Designing a minibinder against a GCN5-related N-acetyltransferase

The binder covers a stretch of beta strands rich in aliphatic and aromatic side chains, bordered by loops that carry several charges. This surface belongs to a GCN5-related N-acetyltransferase from Microcella alkaliphila, and the sequence may represent one domain of it.

Target: MTYEVRTATAGDATVPTQRIAVAERDAEIIGFASSGPPLDESDRATGAGRQLYTLYVLAEHHGTGIGQQLLDAVVTDEDDTVRWVAKRNPRAQAFYRRNGFRFDGTVKPDDRVPTFLEARMVRIAE

The starting design has 90 residues and meets the target mainly through its third and fourth helices.

Starting binder: MDLKTAAKIAREDLEAAKDKMSPKNYNRLKSYLEEAIERAEKTKSPSKRELYIALIEQMRDFAKEVQAYGESESKSEHIVNNIKILLNLL

Here is the predicted structure of the unmutated complex.
């Protein structure tokens, strides 16, 4: 069946750089994404002007191209972008790698599950 | 992660971040977190529950970043507003 990705306005002029998108199928939300400026100095030090805060697609809709469309809706070709990805999540890593993200060598442990690491990936605009 | 675990962790991490967060942003995020938890508990749709859990996890991740790096009030408003909008769309 057909689905649609649409942007959602922040609705507030004081947050002009945030971007939000939802994916819908038959008027039901099946995924969402959001982006904005990096939250901390270490992420800003990468030179990226944007951080992908979230990208989520319902599991039953994985592998349908929806994730790609959500990403493109909140991150443009002109955005240098940072994203943190779990090291034990090869599906997400493969998705971001296909989209031009590369690990920059930075890793942090999860505070709640220290044996699980997150790695930073960066996409530099071409 | 199931709802009970996601809610517990998110509440704990938000409280741990409170002293490094402006009262304005803390109060907004606390309100949105409790609303998302309530909606996740009440919905009969497994898909909607999954979406609310994902949003709860995003709020927890933000609280962890504030714990680690501190808050800039103006820049953190971007995240809190994103959460507000996503919650209102779901």
């Amino acid at each position: 069946m057909t689905y649609e990705v649409r942007t959602a306005t922040a609705g507030d002029a004081t947050v002009p750089t945030q971007r939000i998108a939802v994916a819908e199928r038959d008027a039901e939300i099946i995924g969402f994404a959001s982006s904005g400026p990096p939250l901390d100095e270490s992420d800003r030090a990468t030179g990226a002007g944007r951080q992908l805060y979230t990208l989520y697609v319902l599991a039953e809709h994985h592998g349908t191209g929806i994730g790609q469309q959500l990403l493109d809706a909140v991150v443009t070709d002109e955005d240098d972008t940072v994203r943190w990805v779990a090291k034990r999540n090869p599906r997400a890593q493969a998705f971001y790698r296909r989209n031009g993200f590369r690990f920059d060598g930075t890793v942090k442990p999860d505070d709640r599950v220290p044996t699980f690491l997150e790695a930073r990936m960066v996409r530099i605009a071409e | 992660m199931d709802l009970k675990t996601a809610a517990k962790i998110a509440r704990e991490d938000l409280e741990a971040a409170k002293d490094k967060m402006s009262p304005k942003n803390y109060n907004r995020l606390k309100s949105y977190l409790e609303e998302a938890i309530e909606r996740a508990e009440k919905t009969k749709s497994p898909s909607k529950r999954e979406l609310y859990i994902a949003l709860i996890e995003q709020m927890r991740d933000f609280a962890k970043e504030v714990q680690a790096y501190g808050e800039s009030e103006s820049k953190s408003e971007h995240i809190v507003n994103n959460i507000k909008i996503l919650l209102n769309l779901l």

All structures and effects on binding described here come from computation, not experiment. Each round alters the current lead, meaning the best design so far, and is judged against it.

Q: Binder Glu65 sits in the loop after helix 3, near the like charge of target Asp40. What does Glu65Pro do?

A: Predicted affinity increases, and this design becomes the current lead. Pro65 rests against target Leu39, while binder Phe62 gains contact with target Tyr53. Replacing a repelled carboxylate with a nonpolar ring probably helps, and proline may also stiffen the loop.

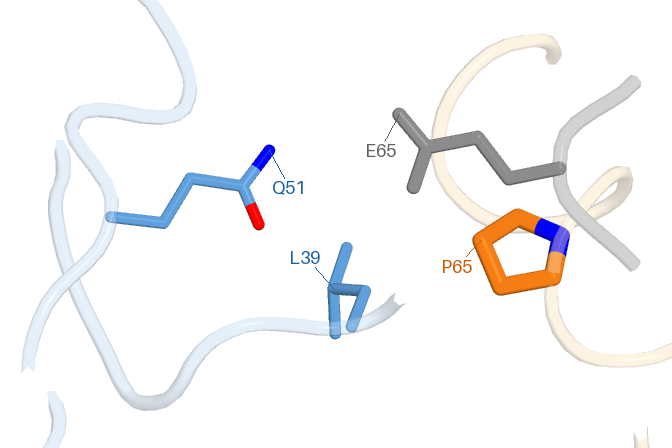
Glu65Pro near target Leu39 and Gln51, with the old side chain gray, the new one orange and target residues blue. The close-ups each come from a single predicted structure, whose polar contacts are dashed; the discussion ignores those that don't recur across predictions.

Q: In helix 4, binder Leu86 lies against target Ile20 and Phe32. How does Leu86Arg fare?

A: The variant is far less likely to bind, by the model, and is dropped. No reliable bound arrangement emerges, so its contacts are unknown. Burying a charge against this hydrophobic patch is probably too costly.

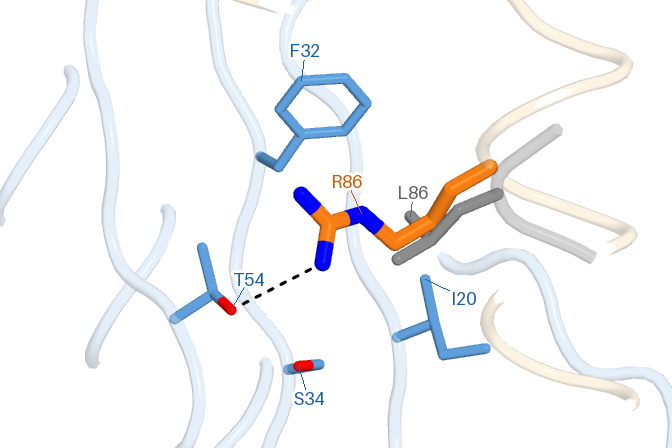
Leu86Arg with target Ile20, Phe32, Ser34 and Thr54.

Q: Binder Lys75, in helix 4, touches target Leu39 and lies near the positive charge of target Arg44. What follows from Lys75Ile?

A: The change is predicted to be neutral and is not kept. Ile75 meets target Pro37 instead, and binder Leu89 loses touch with target Val22. Any relief from repulsion may be offset by lost packing.

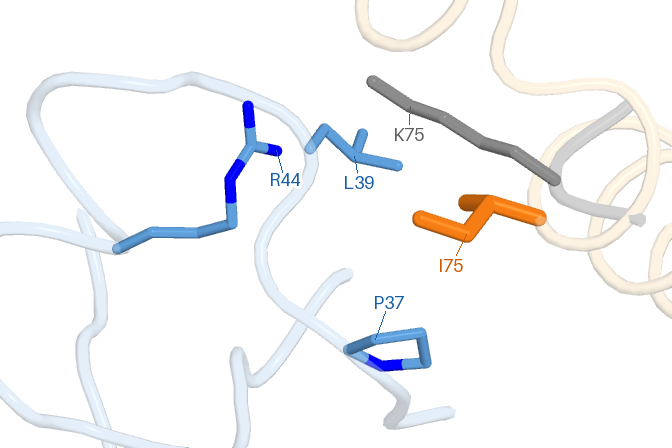
Lys75Ile with target Pro37, Leu39 and Arg44.

Q: Binder Lys64, in the loop after helix 3, only grazes target Asp111. What is the effect of Lys64Met?

A: Predicted affinity stays about level, so lysine remains. Met64 leans on target Asp110, and nearby contacts form, but binder Ala54 and Leu86 lose contact with target Phe32 and Ile20, respectively. Gains at the rim may cancel losses at the center.

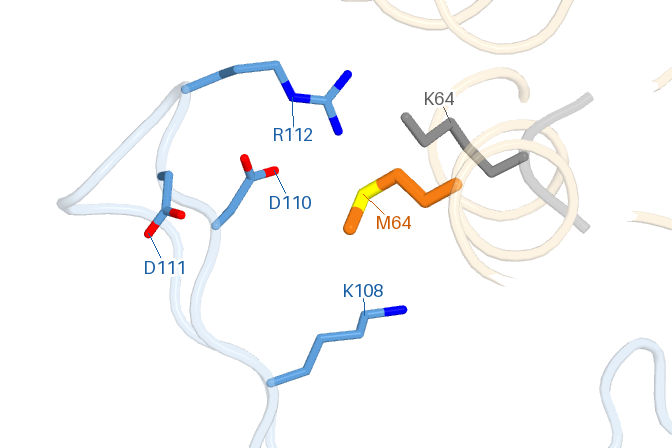
Lys64Met with target Lys108, Asp110, Asp111 and Arg112.

Q: Binder Ser47, in helix 3, touches target Leu58, and the binder's terminal Leu90 covers target Ile29 and Phe32. What happens with Ser47Trp/Leu90Met?

A: The pair is expected to reduce affinity sharply and is discarded. Trp47 reaches target Leu58 and Glu60, while Met90 keeps Phe32 but loses Ile29. Either the added bulk or the thinner hydrophobic cover could be responsible.

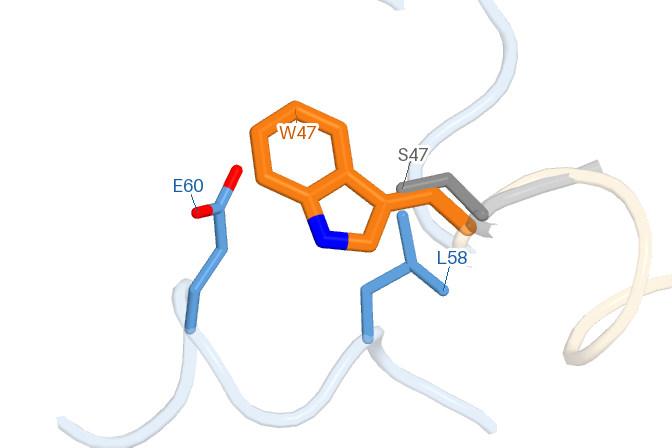
Ser47Trp with target Leu58 and Glu60.

Q: What does Leu90Phe do alone, at that same binder position over target Ile29 and Phe32?

A: The variant is predicted to bind about as well as the current lead, which stays. Phe90 retains both partners, suggesting that an aromatic ring fits here but offers nothing beyond leucine.

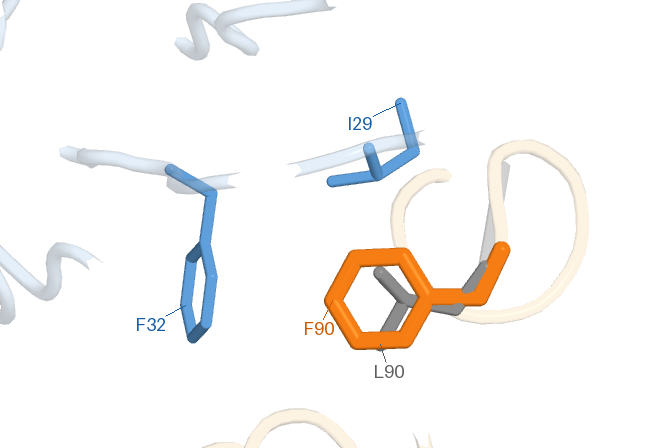
Leu90Phe with target Ile29 and Phe32.

Q: Binder Tyr69, in the loop before helix 4, hydrogen-bonds to target Asp40 and lies against Asp40 and Glu41. How does Tyr69Asn compare?

A: The change is predicted to be beneficial and joins Pro65 in the current lead. Asn69 only brushes those acidic residues, while binder Asn81 gains a hydrogen bond to target Gln18. Removing a bulky ring from this charged edge may let helix 4 settle more favorably. A hydrogen bond in a model is not always worth preserving.

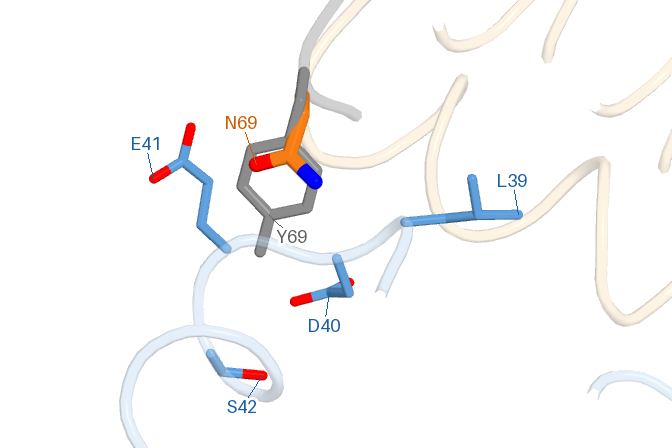
Tyr69Asn with target Leu39, Asp40, Glu41 and Ser42.

Q: In helix 1, binder Ala16 is just within reach of target Arg112. What comes of Ala16Tyr?

A: Predicted affinity hardly moves, and alanine is retained. Tyr16 does lie against Arg112, as aromatic rings often do with arginine, but contact with an exposed, flexible side chain probably adds little.

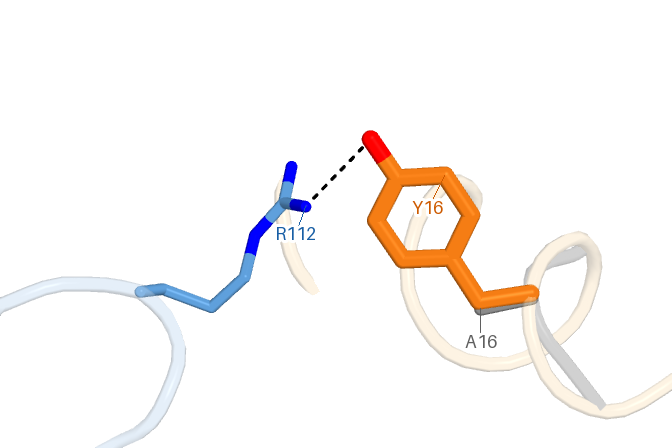
Ala16Tyr with target Arg112.

Q: Binder Asn69 makes only glancing contact with target Asp40 and Glu41. What does Asn69Ser do?

A: The model rates binding as about equally likely, so Asn69 stays. Ser69 has no lasting partner on the target. Binder Glu71 gains a salt bridge to target Arg44, while binder Pro65 leaves target Leu39. The similar showing of two small polar residues suggests that the earlier gain came from removing tyrosine.

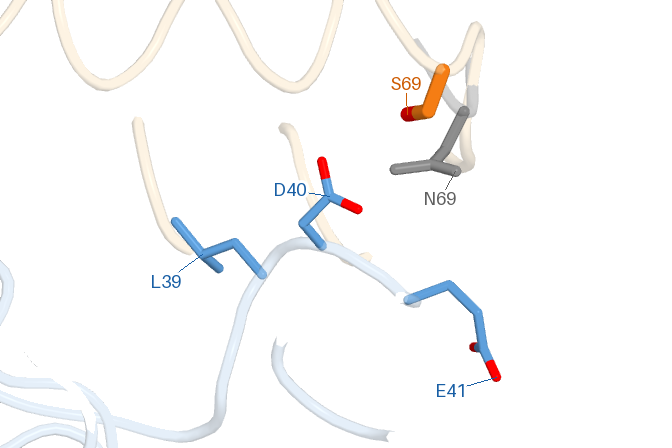
Asn69Ser with target Leu39, Asp40 and Glu41.

Q: Binder Asp13, in helix 1, forms a salt bridge with target Arg112, whereas binder Ile79, in helix 4, has no stable target contact in the current lead. What results from Asp13Asn/Ile79Arg?

A: Predicted affinity increases greatly, and both changes are carried forward. Asn13 makes no consistent target contact, and Arg79 lies against target Leu39. The binder shifts, its Gln58 now touching target Tyr53 and hydrogen-bonding to target Thr54. Arginine's long chain may reach Leu39 more easily, and its charge may suit the acidic stretch beyond, but this round cannot divide the credit between the changes.

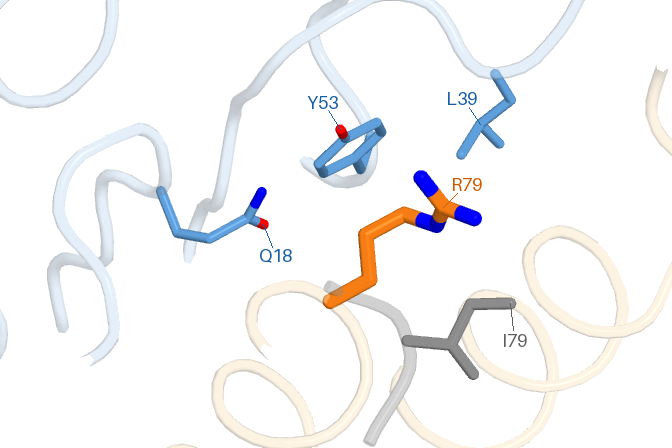
Ile79Arg with target Gln18, Leu39 and Tyr53.

Q: In helix 3, binder Glu50 hydrogen-bonds to and rests on target Tyr56. Binder Gln58 hydrogen-bonds to target Ser34 and Thr54 and touches Tyr53. How does Glu50Asp/Gln58Arg fare?

A: This design is predicted to bind much worse and is set aside. The binder moves, and the shorter Asp50 scarcely reaches target Tyr56 and Leu58. Arg58 contacts target Tyr53 and Thr54 but trades the original hydrogen bonds for one to the Tyr53 backbone. Lost reach, a crowded charge or both may be to blame.

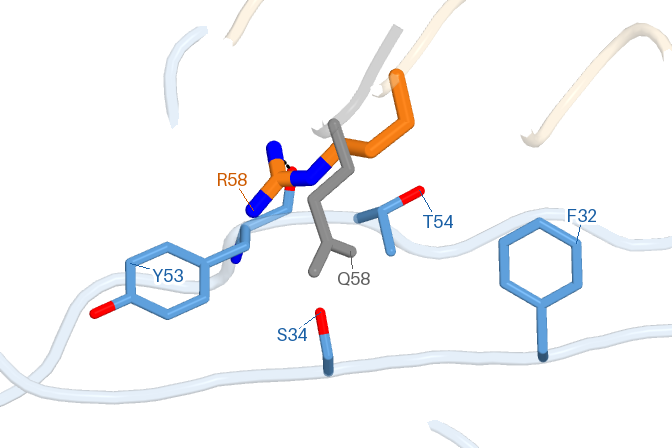
Gln58Arg with target Phe32, Ser34, Tyr53 and Thr54.

Q: Binder Leu51, in helix 3, nestles among target Ile29, Phe32, Tyr56 and Leu58, and binder Asn81, in helix 4, touches target Val15. What does Leu51Tyr/Asn81His do?

A: Binding becomes far less likely, by the model, and neither change is kept. The complex cannot be placed with confidence. Tyrosine may be too large and polar for the hollow that leucine fills, although a contribution from His81 cannot be excluded.

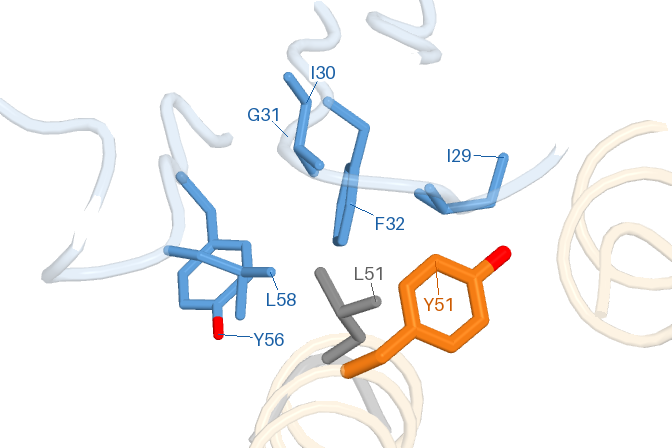
Leu51Tyr with target Ile29, Phe32, Tyr56 and Leu58.

Q: Binder Leu55, in helix 3, sits at the limit of contact with target Phe32. What is the effect of Leu55Phe?

A: It is predicted to be strongly deleterious, so leucine stays. Phe55 still only skims Phe32, while binder Gln58, His78 and Ile85 lose contact with target Tyr53, Pro16 and Val15, respectively. Its own target contact does not explain the drop, but the ring may disturb packing between the binder's helices.

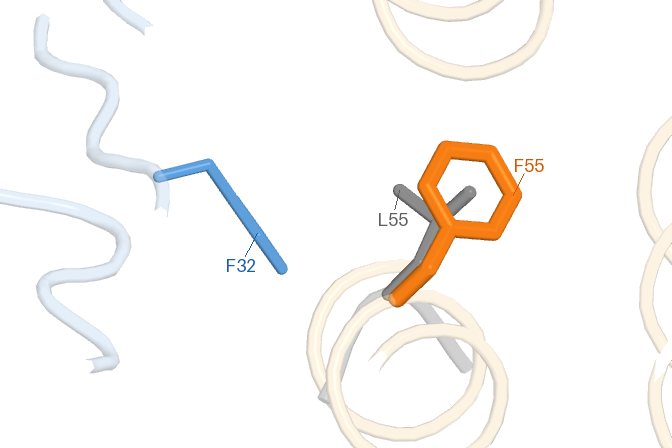
Leu55Phe with target Phe32.

Q: Binder Arg79 lies against target Leu39. What happens with Arg79Ala?

A: Predicted affinity decreases, and arginine is retained. Ala79 has no dependable target contact, and in helix 3, binder Glu50 loses packing with target Tyr56 and binder Gln58 loses its hydrogen bond to target Thr54. This isolated change supports a role for Arg79, perhaps in holding the binder's orientation, without distinguishing length from charge.

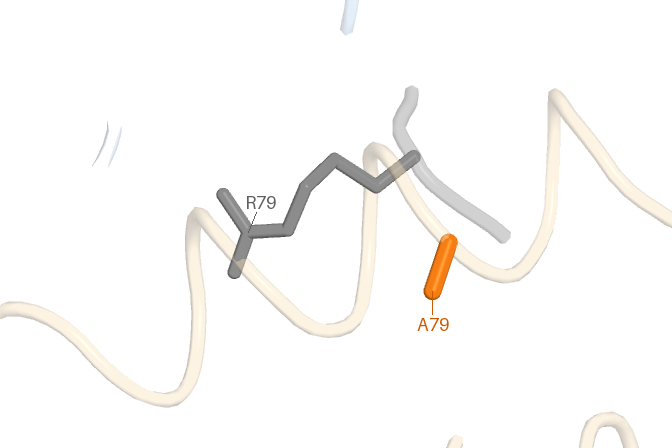
Arg79Ala, with the old binder laid onto the new pose and no target residue close enough to draw.

Q: Binder Glu50 packs against and hydrogen-bonds to target Tyr56, while binder Leu90 covers target Ile29 and Phe32. What follows from Glu50Ile/Leu90Trp?

A: A large loss of affinity is expected, and the pair is dropped. Ile50 still touches Tyr56 but cannot form the side-chain hydrogen bond, and Trp90 keeps both of leucine's partners. Since phenylalanine was tolerated at position 90, the lost bond is a plausible cause, though tryptophan may simply be too big.

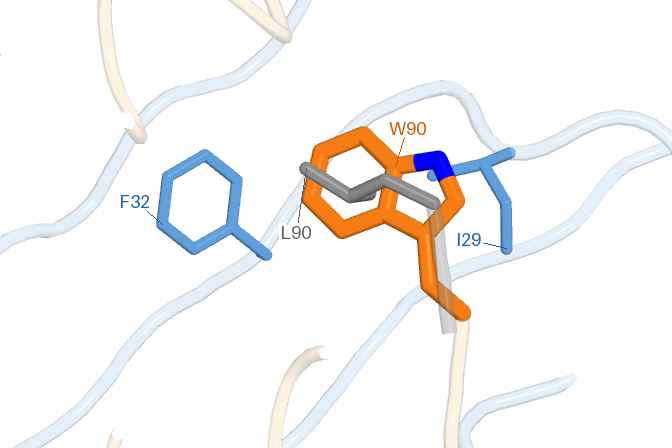
Leu90Trp with target Ile29 and Phe32.

Q: Binder Asp61, in helix 3, sits near the like charge of target Asp111, and binder Arg79 touches target Leu39. How does Asp61Ala/Arg79Glu compare?

A: The variant is predicted to bind far worse, leaving the current lead in place. Neither new residue holds a target contact, and binder Gln58 loses its hydrogen bond to target Ser34. The drop exceeds that for Arg79Ala, consistent with a negative charge being unwelcome near the target's acidic stretch, but Asp61Ala may also contribute.

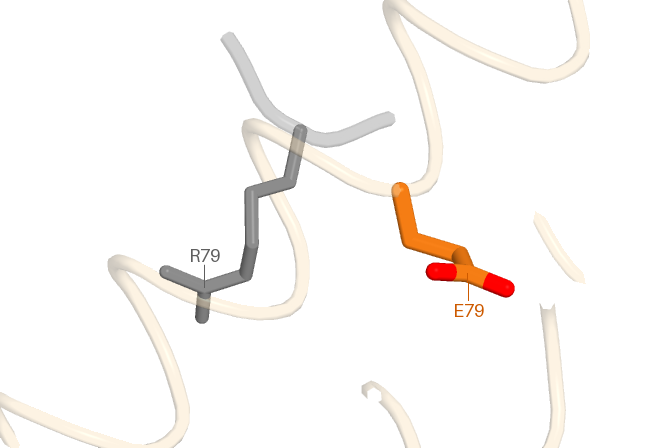
Arg79Glu, with the old binder laid onto the new pose and no target residue near enough to show.

Q: Binder Asn82, in helix 4, hydrogen-bonds to target Gln18 and touches both Gln18 and Ile20. What does Asn82Thr do?

A: The change is expected to reduce affinity and is not adopted. Thr82 keeps Ile20 but loses Gln18, and binder His78 and Ile85 lose contact with target Pro16 and Val15, respectively. The shorter, branched side chain probably cannot reproduce the amide's hydrogen bond and fit.

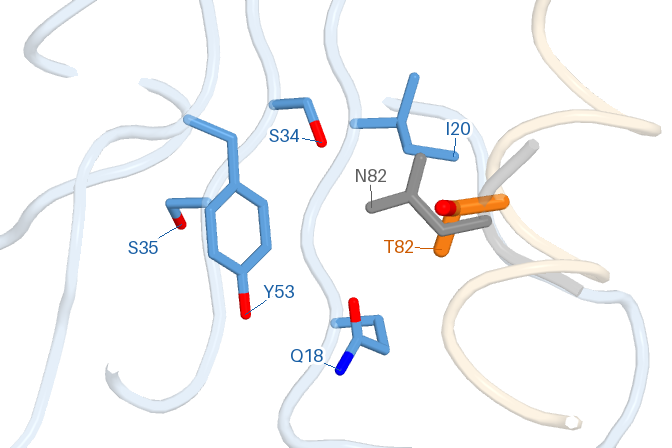
Asn82Thr with target Gln18, Ile20, Ser34, Ser35 and Tyr53.

The best design overall carries Asp13Asn/Glu65Pro/Tyr69Asn/Ile79Arg. It is predicted to bind far better than the starting design, and its interface is modelled with confidence.

Final binder: MDLKTAAKIARENLEAAKDKMSPKNYNRLKSYLEEAIERAEKTKSPSKRELYIALIEQMRDFAKPVQANGESESKSEHRVNNIKILLNLL

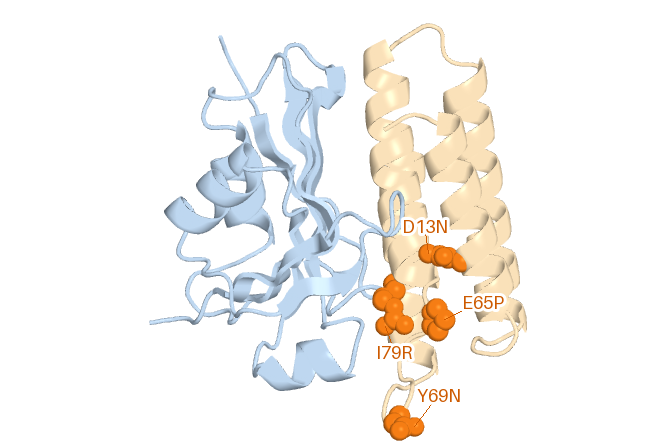
The whole final complex, with the target pale blue, the binder pale orange and side chains that differ from the start as orange spheres.

The predictions favor a hydrophobic center with moderately sized side chains. Binder Leu51, Ala54, Ile85, Leu86, Leu89 and Leu90 together cover target Ile20, Val22, Ile29, Phe32, Tyr56 and Leu58. Position 90 also accepts phenylalanine, but arginine at 86 and phenylalanine at 55 are strongly disfavored. Tyrosine at 51 and tryptophan at 47 or 90 are suspect, though tested only in pairs.

Around that center, the model favors polar side chains long enough to reach their partners: binder Asn82 for target Gln18 and, on evidence from paired changes, binder Glu50 for target Tyr56 and binder Gln58 for target Ser34 and Thr54. Near target Leu39 and its acidic neighbors, it prefers a binder with arginine at 79, proline at 65 and a small polar residue at 69. There, the predictions advise against acidic side chains at 65 or 79, alanine at 79 and tyrosine at 69, while extra packing on the target's Asp110 to Arg112 loop brings little predicted benefit.